Designing a minibinder for SecB

The target is the protein-export chaperone SecB from Micavibrio aeruginosavorus.

Target sequence: MTDASTQSAPLDVRPMPLTIHAQYVKDVSFENPNAPHSLRPSADKPEIKVNVNMELNGLPENPGSPQMYEVSLRLRCASKRGDTTLFVAEIEYAAAVSAGEGVAQETMHPLMLIEVPRLIFPFARQILGDLTQQAGYPPLLIGPIDFQQLYIQRFAPDLQQKADEMARA

Starting binder sequence: GYEEDEDDDKDEDEKKKKKKIKELLKILIILEKLLIKLEKLMKKNGDGEDAKEAKELYREAKVIVKIVIRRLRRLMAQ

Folding the sequences together gives this model.
């Protein structure tokens, strides 16, 4: 029983292996190319396409401080009705983070690119919702994103490419 | 009706899960081939800098393999 297991066993609370030092917008763009006509009520539901990209960059070292990284989450949303574009919105939202002690070097990349995007995505999603509402559309609400799956699909080929380059050298 | 809505949601969720599993299996095959390639590179290059880089990539690839296997187990248990 879930309650009994939680209450009867020691709570397995591990310290978060990440510290988020700052969150910020790096870039925002919005296009509303067919307004005001595209704002007209329509029985045809718009089709929304979402593209998600994540990046990890090391930040300059500061003596006496842990190594810090910038994790960037880029969301691009395009809404269309038939051949007519309603809007195109893009946000690059980022966090400055550091890893806790004991995080193995080889686990840094997936830790940073799975867990950090998961944590900051709701903020980026809210900004996109606000932008679309101000643009005259119903606020866009992007559904949950499976960042673990996305990481695996995006970054396993990168390792293969690195190995291929190494074999040529 | 309501039953149709539940059936539609359930079918869509199962379709997404099967797609995720298929994609993970393809990636696992790629990673297994990659590990074999990296083992060969480590043997070919001995103790040089290229062998060190190959060992680092090997460790990174093994971490991703563990993530893929844990993800597959979770999806199959649902």

Every structure and binding outcome described here is computed, not measured.

1. The starting binder has no reliable pose, so its contacts are unknown. Does mutating Glu60 to Phe and Arg71 to Gln, both in its second helix, leave predicted binding unchanged? Result: No, it rises greatly, and this design becomes the template. Phe60 rests against the target's His109 and Leu159. Gln71 hydrogen-bonds to target Asp146, Gln148 and Gln149 and touches Ile152. An aromatic ring and a neutral amide plausibly suit these sites, though their contributions cannot be separated.

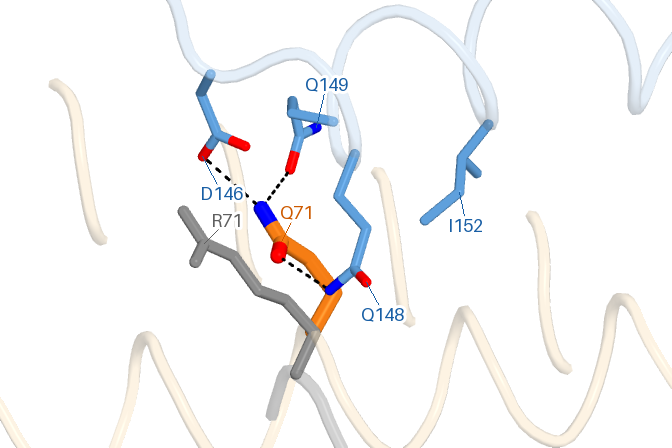
Arg71 to Gln beside Asp146, Gln148, Gln149 and Ile152, with the old side chain gray, the new one orange and target residues blue. Dashes in these pictures mark polar contacts in a single prediction; the description keeps to bonds found in a majority of the models.

2. Binder Arg59, in the second helix, lies against target Glu106. What is expected of Arg59 to Ile? Result: Binding is likely impaired, so the template stays. Isoleucine still touches Glu106, but a positive charge probably suits this acidic neighbor better.

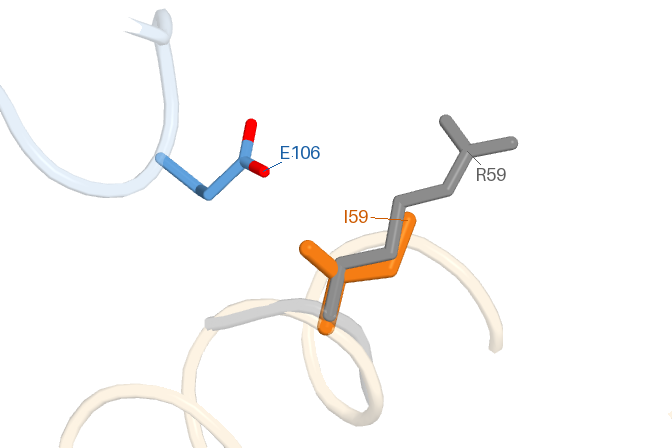
Arg59 to Ile beside target Glu106.

3. Leu41, in the binder's first helix, contacts target Met166 and Ala167, while Gln71 bonds to Asp146, Gln148 and Gln149. Do Leu41 to Val and Gln71 to Asn make a better binder? Result: No, a far poorer one is predicted, with no dependable pose. Both side chains are shorter, and either may fall short of its partners.

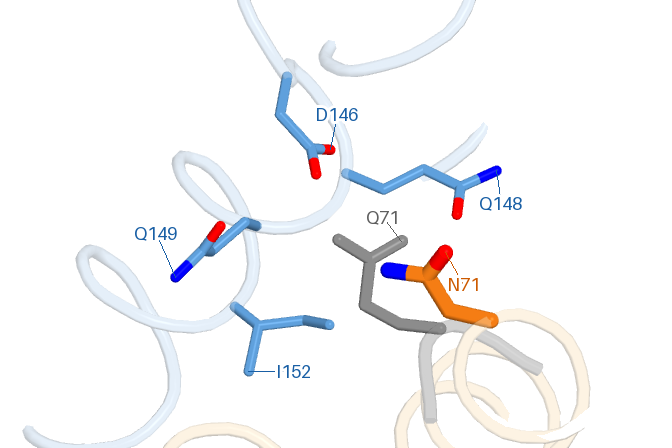
Gln71 to Asn with target Asp146, Gln148, Gln149 and Ile152.

4. Binder Leu38 grazes target Ala163, and Glu53, in the second helix, touches Met166. Do Leu38 to Met and Glu53 to Asp leave predicted binding unchanged? Result: Yes, essentially, and the template stays. Met38 reaches Ala163 and Met166, and Asp53 retains Met166. Small packing gains may be offset by binder Arg74 approaching the like-charged target Arg118.

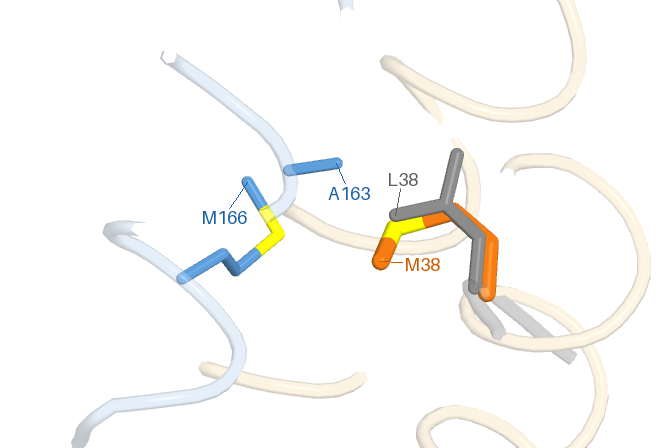
Leu38 to Met beside target Ala163 and Met166.

5. Binder Ile30, in the first helix, contacts target Gln160, and Arg74, in the second, forms a salt bridge with Asp146. How should Ile30 to Leu with Arg74 to Met compare with the template? Result: Binding is likely much impaired. Leu30 only brushes Gln160, and Met74 has no lasting contact. The lost salt bridge is a plausible cause, but it is not tested alone.

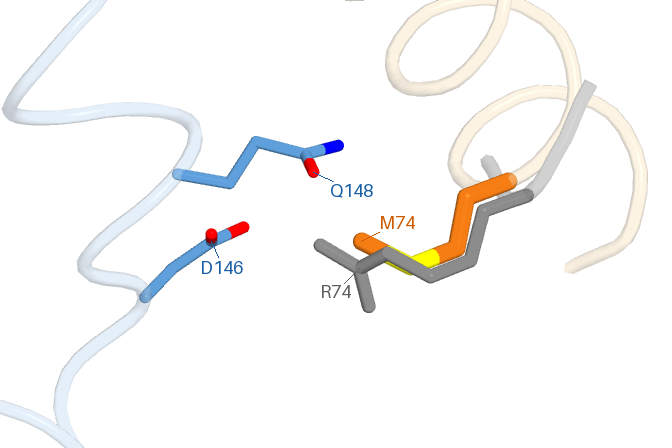
Arg74 to Met near target Asp146 and Gln148.

6. Val68, in the binder's second helix, sits against target Ile152. Is the Val68 to Gly version a better binder? Result: No, it is modelled as far poorer, despite a new salt bridge between binder Lys20 and target Asp146. Glycine hardly reaches Ile152, so it probably leaves a hydrophobic gap and may also loosen the helix.

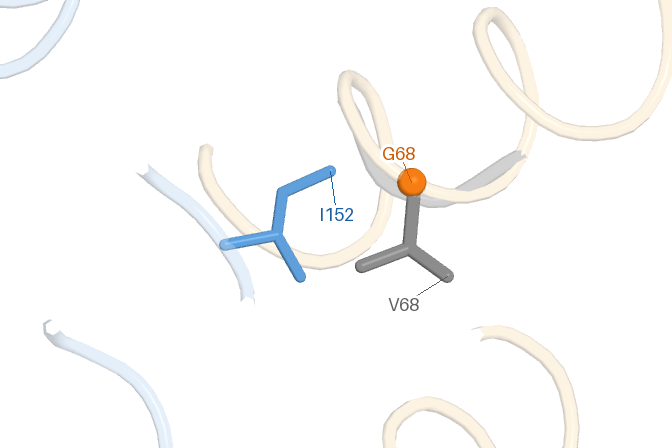
Val68 to Gly beside target Ile152.

7. Binder Lys20, in the first helix, touches target Gln149, which also belongs to Gln71's hydrogen-bond network. Do Lys20 to Gln and Gln71 to Asp leave predicted binding unchanged? Result: No, it falls sharply. Gln20 gains a hydrogen bond to Gln149, but Asp71 loses the network and sits near target Asp146. Repulsion between these acids probably contributes.

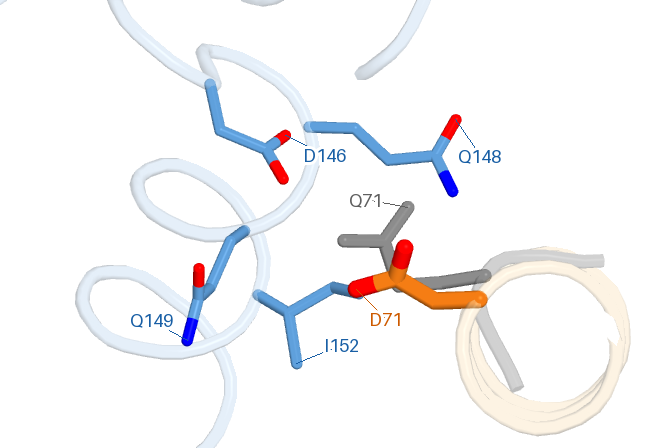
Gln71 to Asp beside target Asp146, Gln148, Gln149 and Ile152.

8. Binder Glu53 leans on target Met166. What is the expected effect of Glu53 to Gln? Result: Binding is likely comparable, and the template stays. Gln53 scarcely meets Met166, suggesting that neither this contact nor the charge matters much.

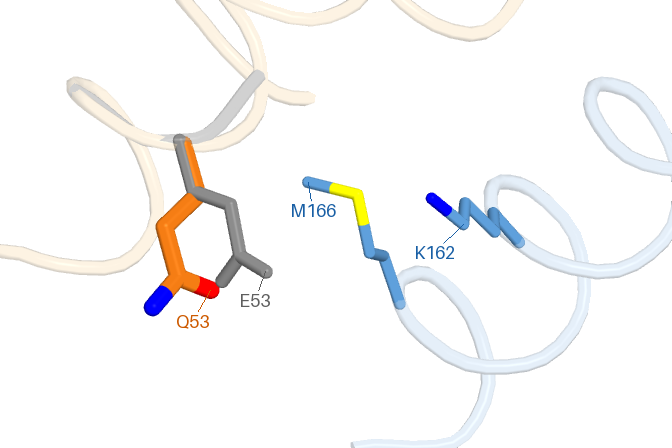
Glu53 to Gln near target Lys162 and Met166.

9. Ile27, in the binder's first helix, contacts target Ile152, and Arg59 contacts Glu106. Do Ile27 to Val and Arg59 to Phe make a better binder? Result: No, a much poorer one is predicted. Both positions keep their partners, although binder Leu57 loses target Ala163 and Gln71 no longer lies against Gln149. Removing the charge beside Glu106 may hurt again, and the smaller valine may add to the cost.

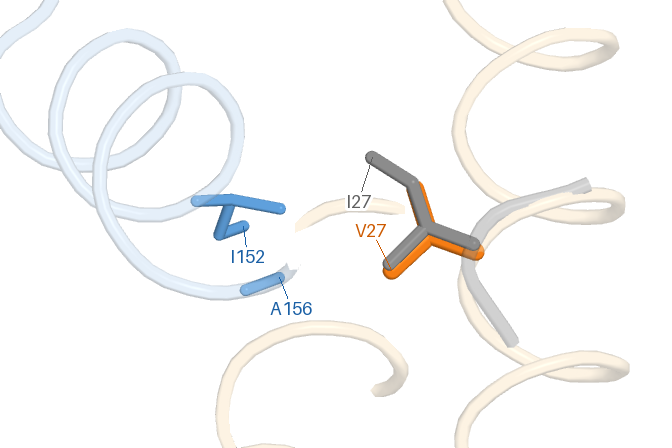
Ile27 to Val near target Ile152 and Ala156.

10. Along the binder's first helix, Leu34 touches target Leu159 and Ala163, and Leu41 touches Met166 and Ala167. Do Leu34 to Tyr and Leu41 to His leave predicted binding unchanged? Result: No, it goes down. Tyr34 hydrogen-bonds to Gln160 and His41 to the Met166 backbone, but they give up Leu159 and Ala167, respectively. Polar rings may fit this largely hydrophobic surface less well.

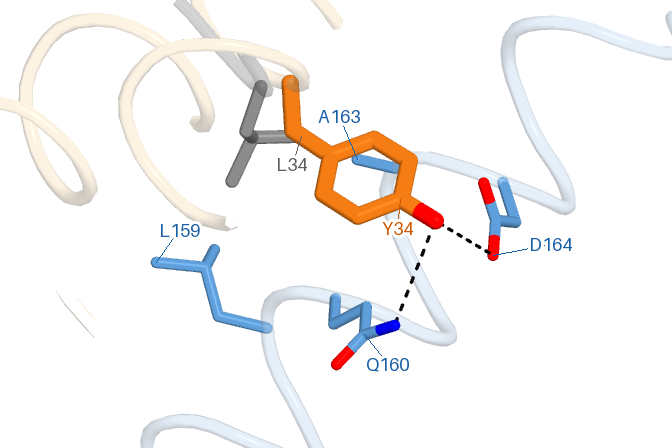
Leu34 to Tyr beside target Leu159, Gln160, Ala163 and Asp164.

11. Near the binder's N-terminus, Tyr2 and Glu4 make no persistent target contact. What is expected of Tyr2 to Ile with Glu4 to Ile? Result: Binding is likely improved, giving a new template. The segment pairs with a target strand, backbone to backbone, joining Ile2 to Val52 and Ile4 to Val50. Ile2 also contacts target Leu150 and Gln153, Ile4 contacts Ile145, and binder Asp5 forms a salt bridge with target Lys49. Isoleucine favors strands and buries well, which probably helps the segment dock.

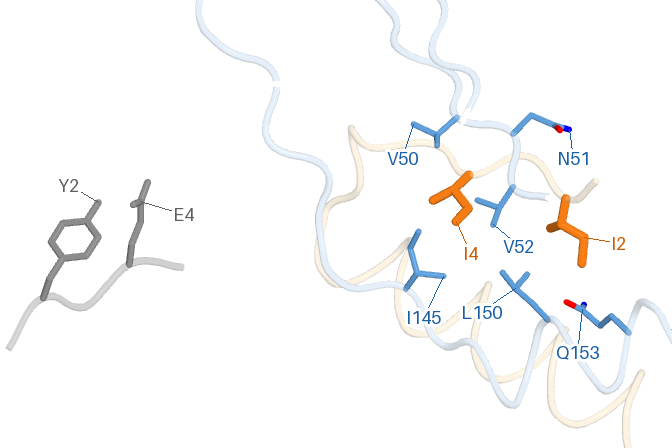
Tyr2 to Ile and Glu4 to Ile, with the old binder laid onto the new pose, beside target Val50, Val52, Ile145 and Leu150.

12. Binder Ile4 pairs with target Val50 and touches Ile145, while Arg70, in the second helix, skims Gln148. Do Ile4 to Val and Arg70 to Tyr make a better binder? Result: No, a poorer one is predicted. Tyr70 settles against Gln148, and Val4 keeps the backbone pairing but loses Ile145. That lost packing may matter, though either mutation could be responsible.

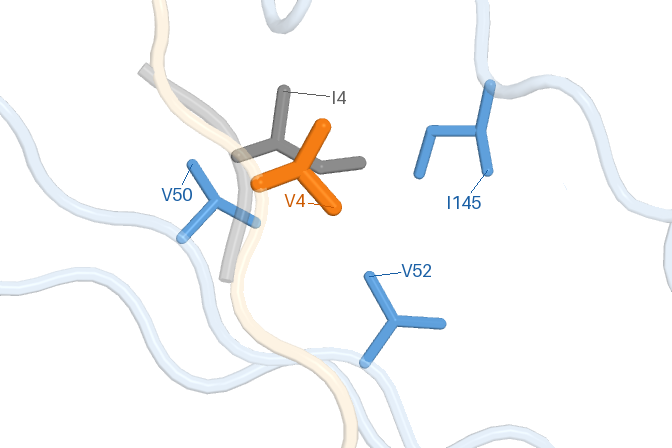
Ile4 to Val near target Val50, Val52 and Ile145.

13. Binder Leu34 rests on target Leu159 and Ala163. Does Leu34 to Val leave predicted binding unchanged? Result: No, it goes up, and this becomes the template. Val34 touches Leu159 and Gln160. Binder Lys37 and Leu38 gain contact with target Ala163, which Leu57 loses, and Leu41 gains Met166. The smaller side chain may let the first helix sit closer.

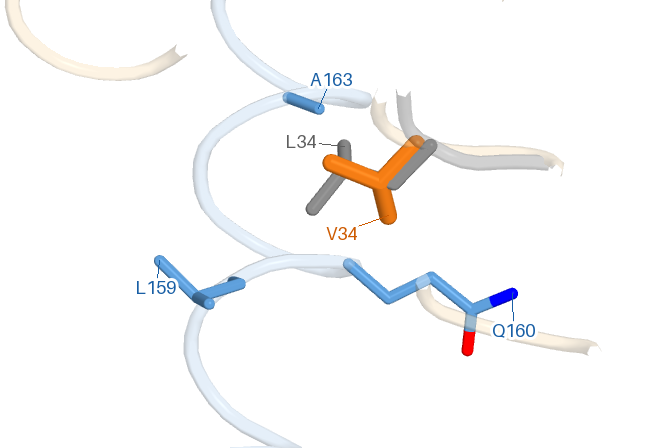
Leu34 to Val beside target Leu159, Gln160 and Ala163.

14. Asp7, in the loop after the binder's strand, has no regular target partner. How should Asp7 to Asn compare with the template? Result: Binding is likely similar, so the mutation is not kept. Asn7 only brushes target Pro46, Glu47 and Ile48, probably too lightly to matter.

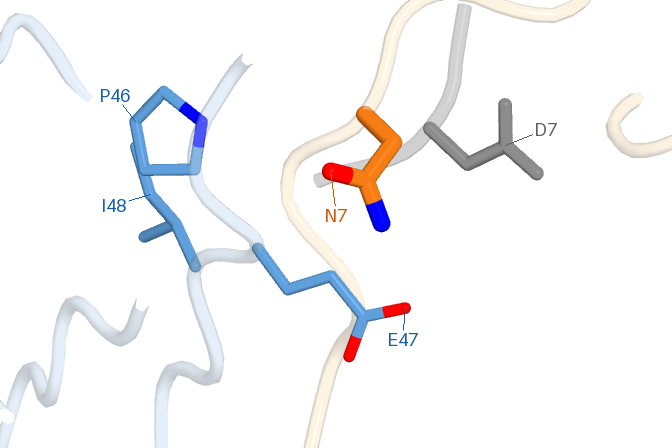
Asp7 to Asn near target Pro46, Glu47 and Ile48.

15. Binder Ile2 pairs with target Val52 and touches Leu150, and Gln71 bonds to Asp146, Gln148 and Gln149. Do Ile2 to Thr and Gln71 to Asn make a better binder? Result: No, the prediction is far poorer. Thr2 holds no stable contact, and Asn71 loses the hydrogen bonds. Threonine may be too polar and asparagine too short.

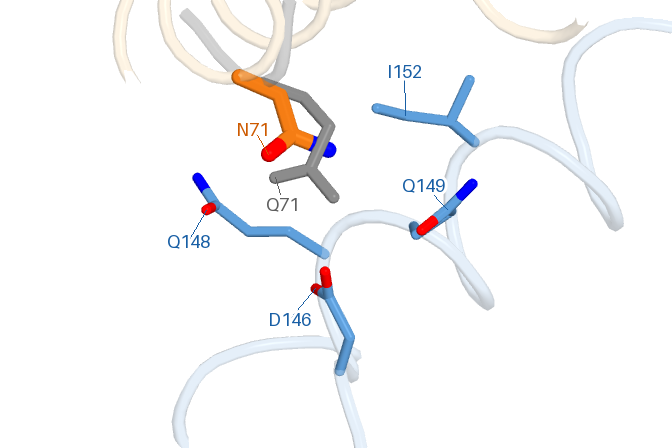
Gln71 to Asn near target Asp146, Gln148, Gln149 and Ile152.

16. Glu3, in the binder's strand, touches target Lys49, and Glu23, in the first helix, hydrogen-bonds to Gln153. Do Glu3 to Lys and Glu23 to Met leave predicted binding unchanged? Result: No, it drops. Lys3 leaves Lys49 and only grazes Val50 and Asn51, possibly through charge repulsion. Met23 touches Gln153 without the hydrogen bond.

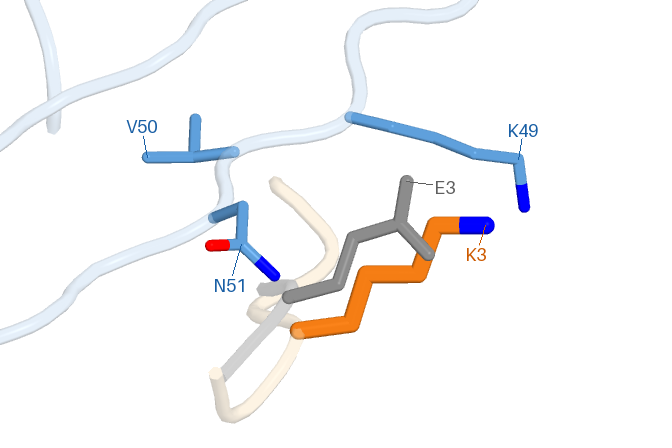
Glu3 to Lys near target Lys49, Val50 and Asn51.

17. Binder Ile30 lies against target Gln160. What is expected of Ile30 to His? Result: Binding is likely comparable, and the template stays. His30 makes little contact with Gln160, so this contact seems dispensable, which points toward Arg74 as the main loss in step 5.

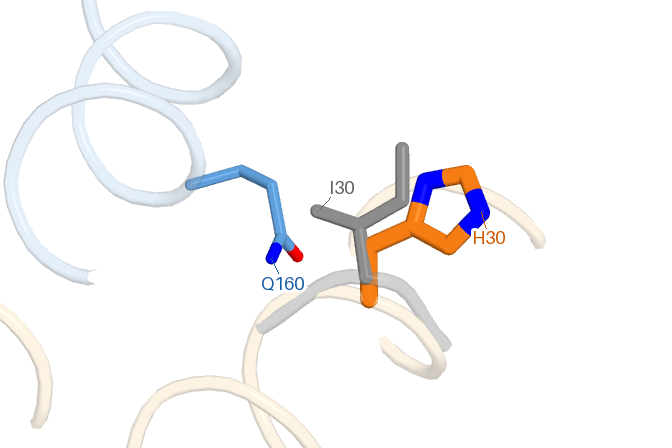
Ile30 to His near target Gln160.

18. Binder Glu23 hydrogen-bonds to target Gln153. Is the Glu23 to Leu version a better binder? Result: No, the two are predicted to be on par, and the template stays. Leu23 touches Gln153 without bonding. The bond appears optional, making Lys3 the likelier cause of the drop in step 16.

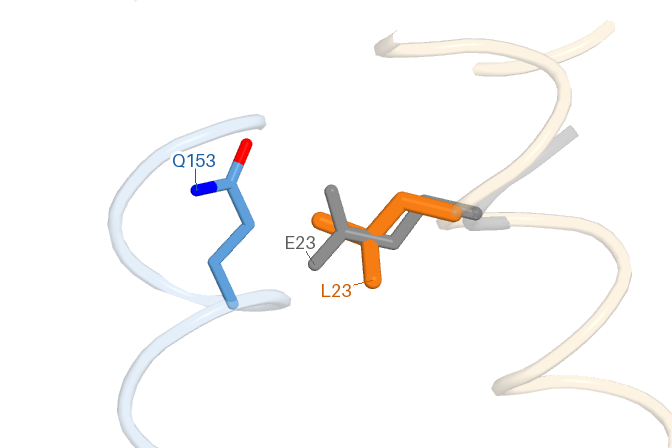
Glu23 to Leu beside target Gln153.

The best design is the template from step 13, carrying Tyr2 to Ile, Glu4 to Ile, Leu34 to Val, Glu60 to Phe and Arg71 to Gln. It has a confidently modelled interface and is predicted to bind far better than the start.

Final binder sequence: GIEIDEDDDKDEDEKKKKKKIKELLKILIILEKVLIKLEKLMKKNGDGEDAKEAKELYRFAKVIVKIVIRQLRRLMAQ

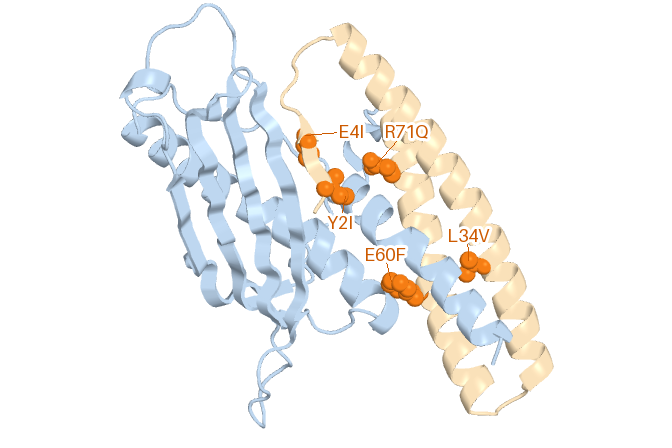
The final complex, with the target pale blue, the binder pale orange and side chains that differ from the start as orange spheres.

The predictions favor a binder that lays two helices across the target's C-terminal helical region and adds a strand alongside target Ile48 to Val52. In that strand they favor isoleucine at binder positions 2 and 4, against target Leu150 and Ile145. In the helices they favor hydrophobic side chains: Ile27 and Val68 against target Ile152, Phe60 and a compact Val34 against Leu159, and Leu41 against Met166 and Ala167.

Among polar residues, the models favor binder Gln71, which bonds to target Asp146, Gln148 and Gln149, and Arg59 beside target Glu106. Binder Arg74 also seems worth keeping, although its salt bridge is not seen in the final model. Binder positions 7, 23, 30, 38 and 53 tolerate certain substitutions.

The predictions argue against glycine at binder position 68 and isoleucine at 59. With less certainty, because these mutations come in pairs, they also disfavor shorter or acidic residues at 71, polar rings at 34 and 41, smaller side chains at 2 and 4, and a positive charge facing target Lys49.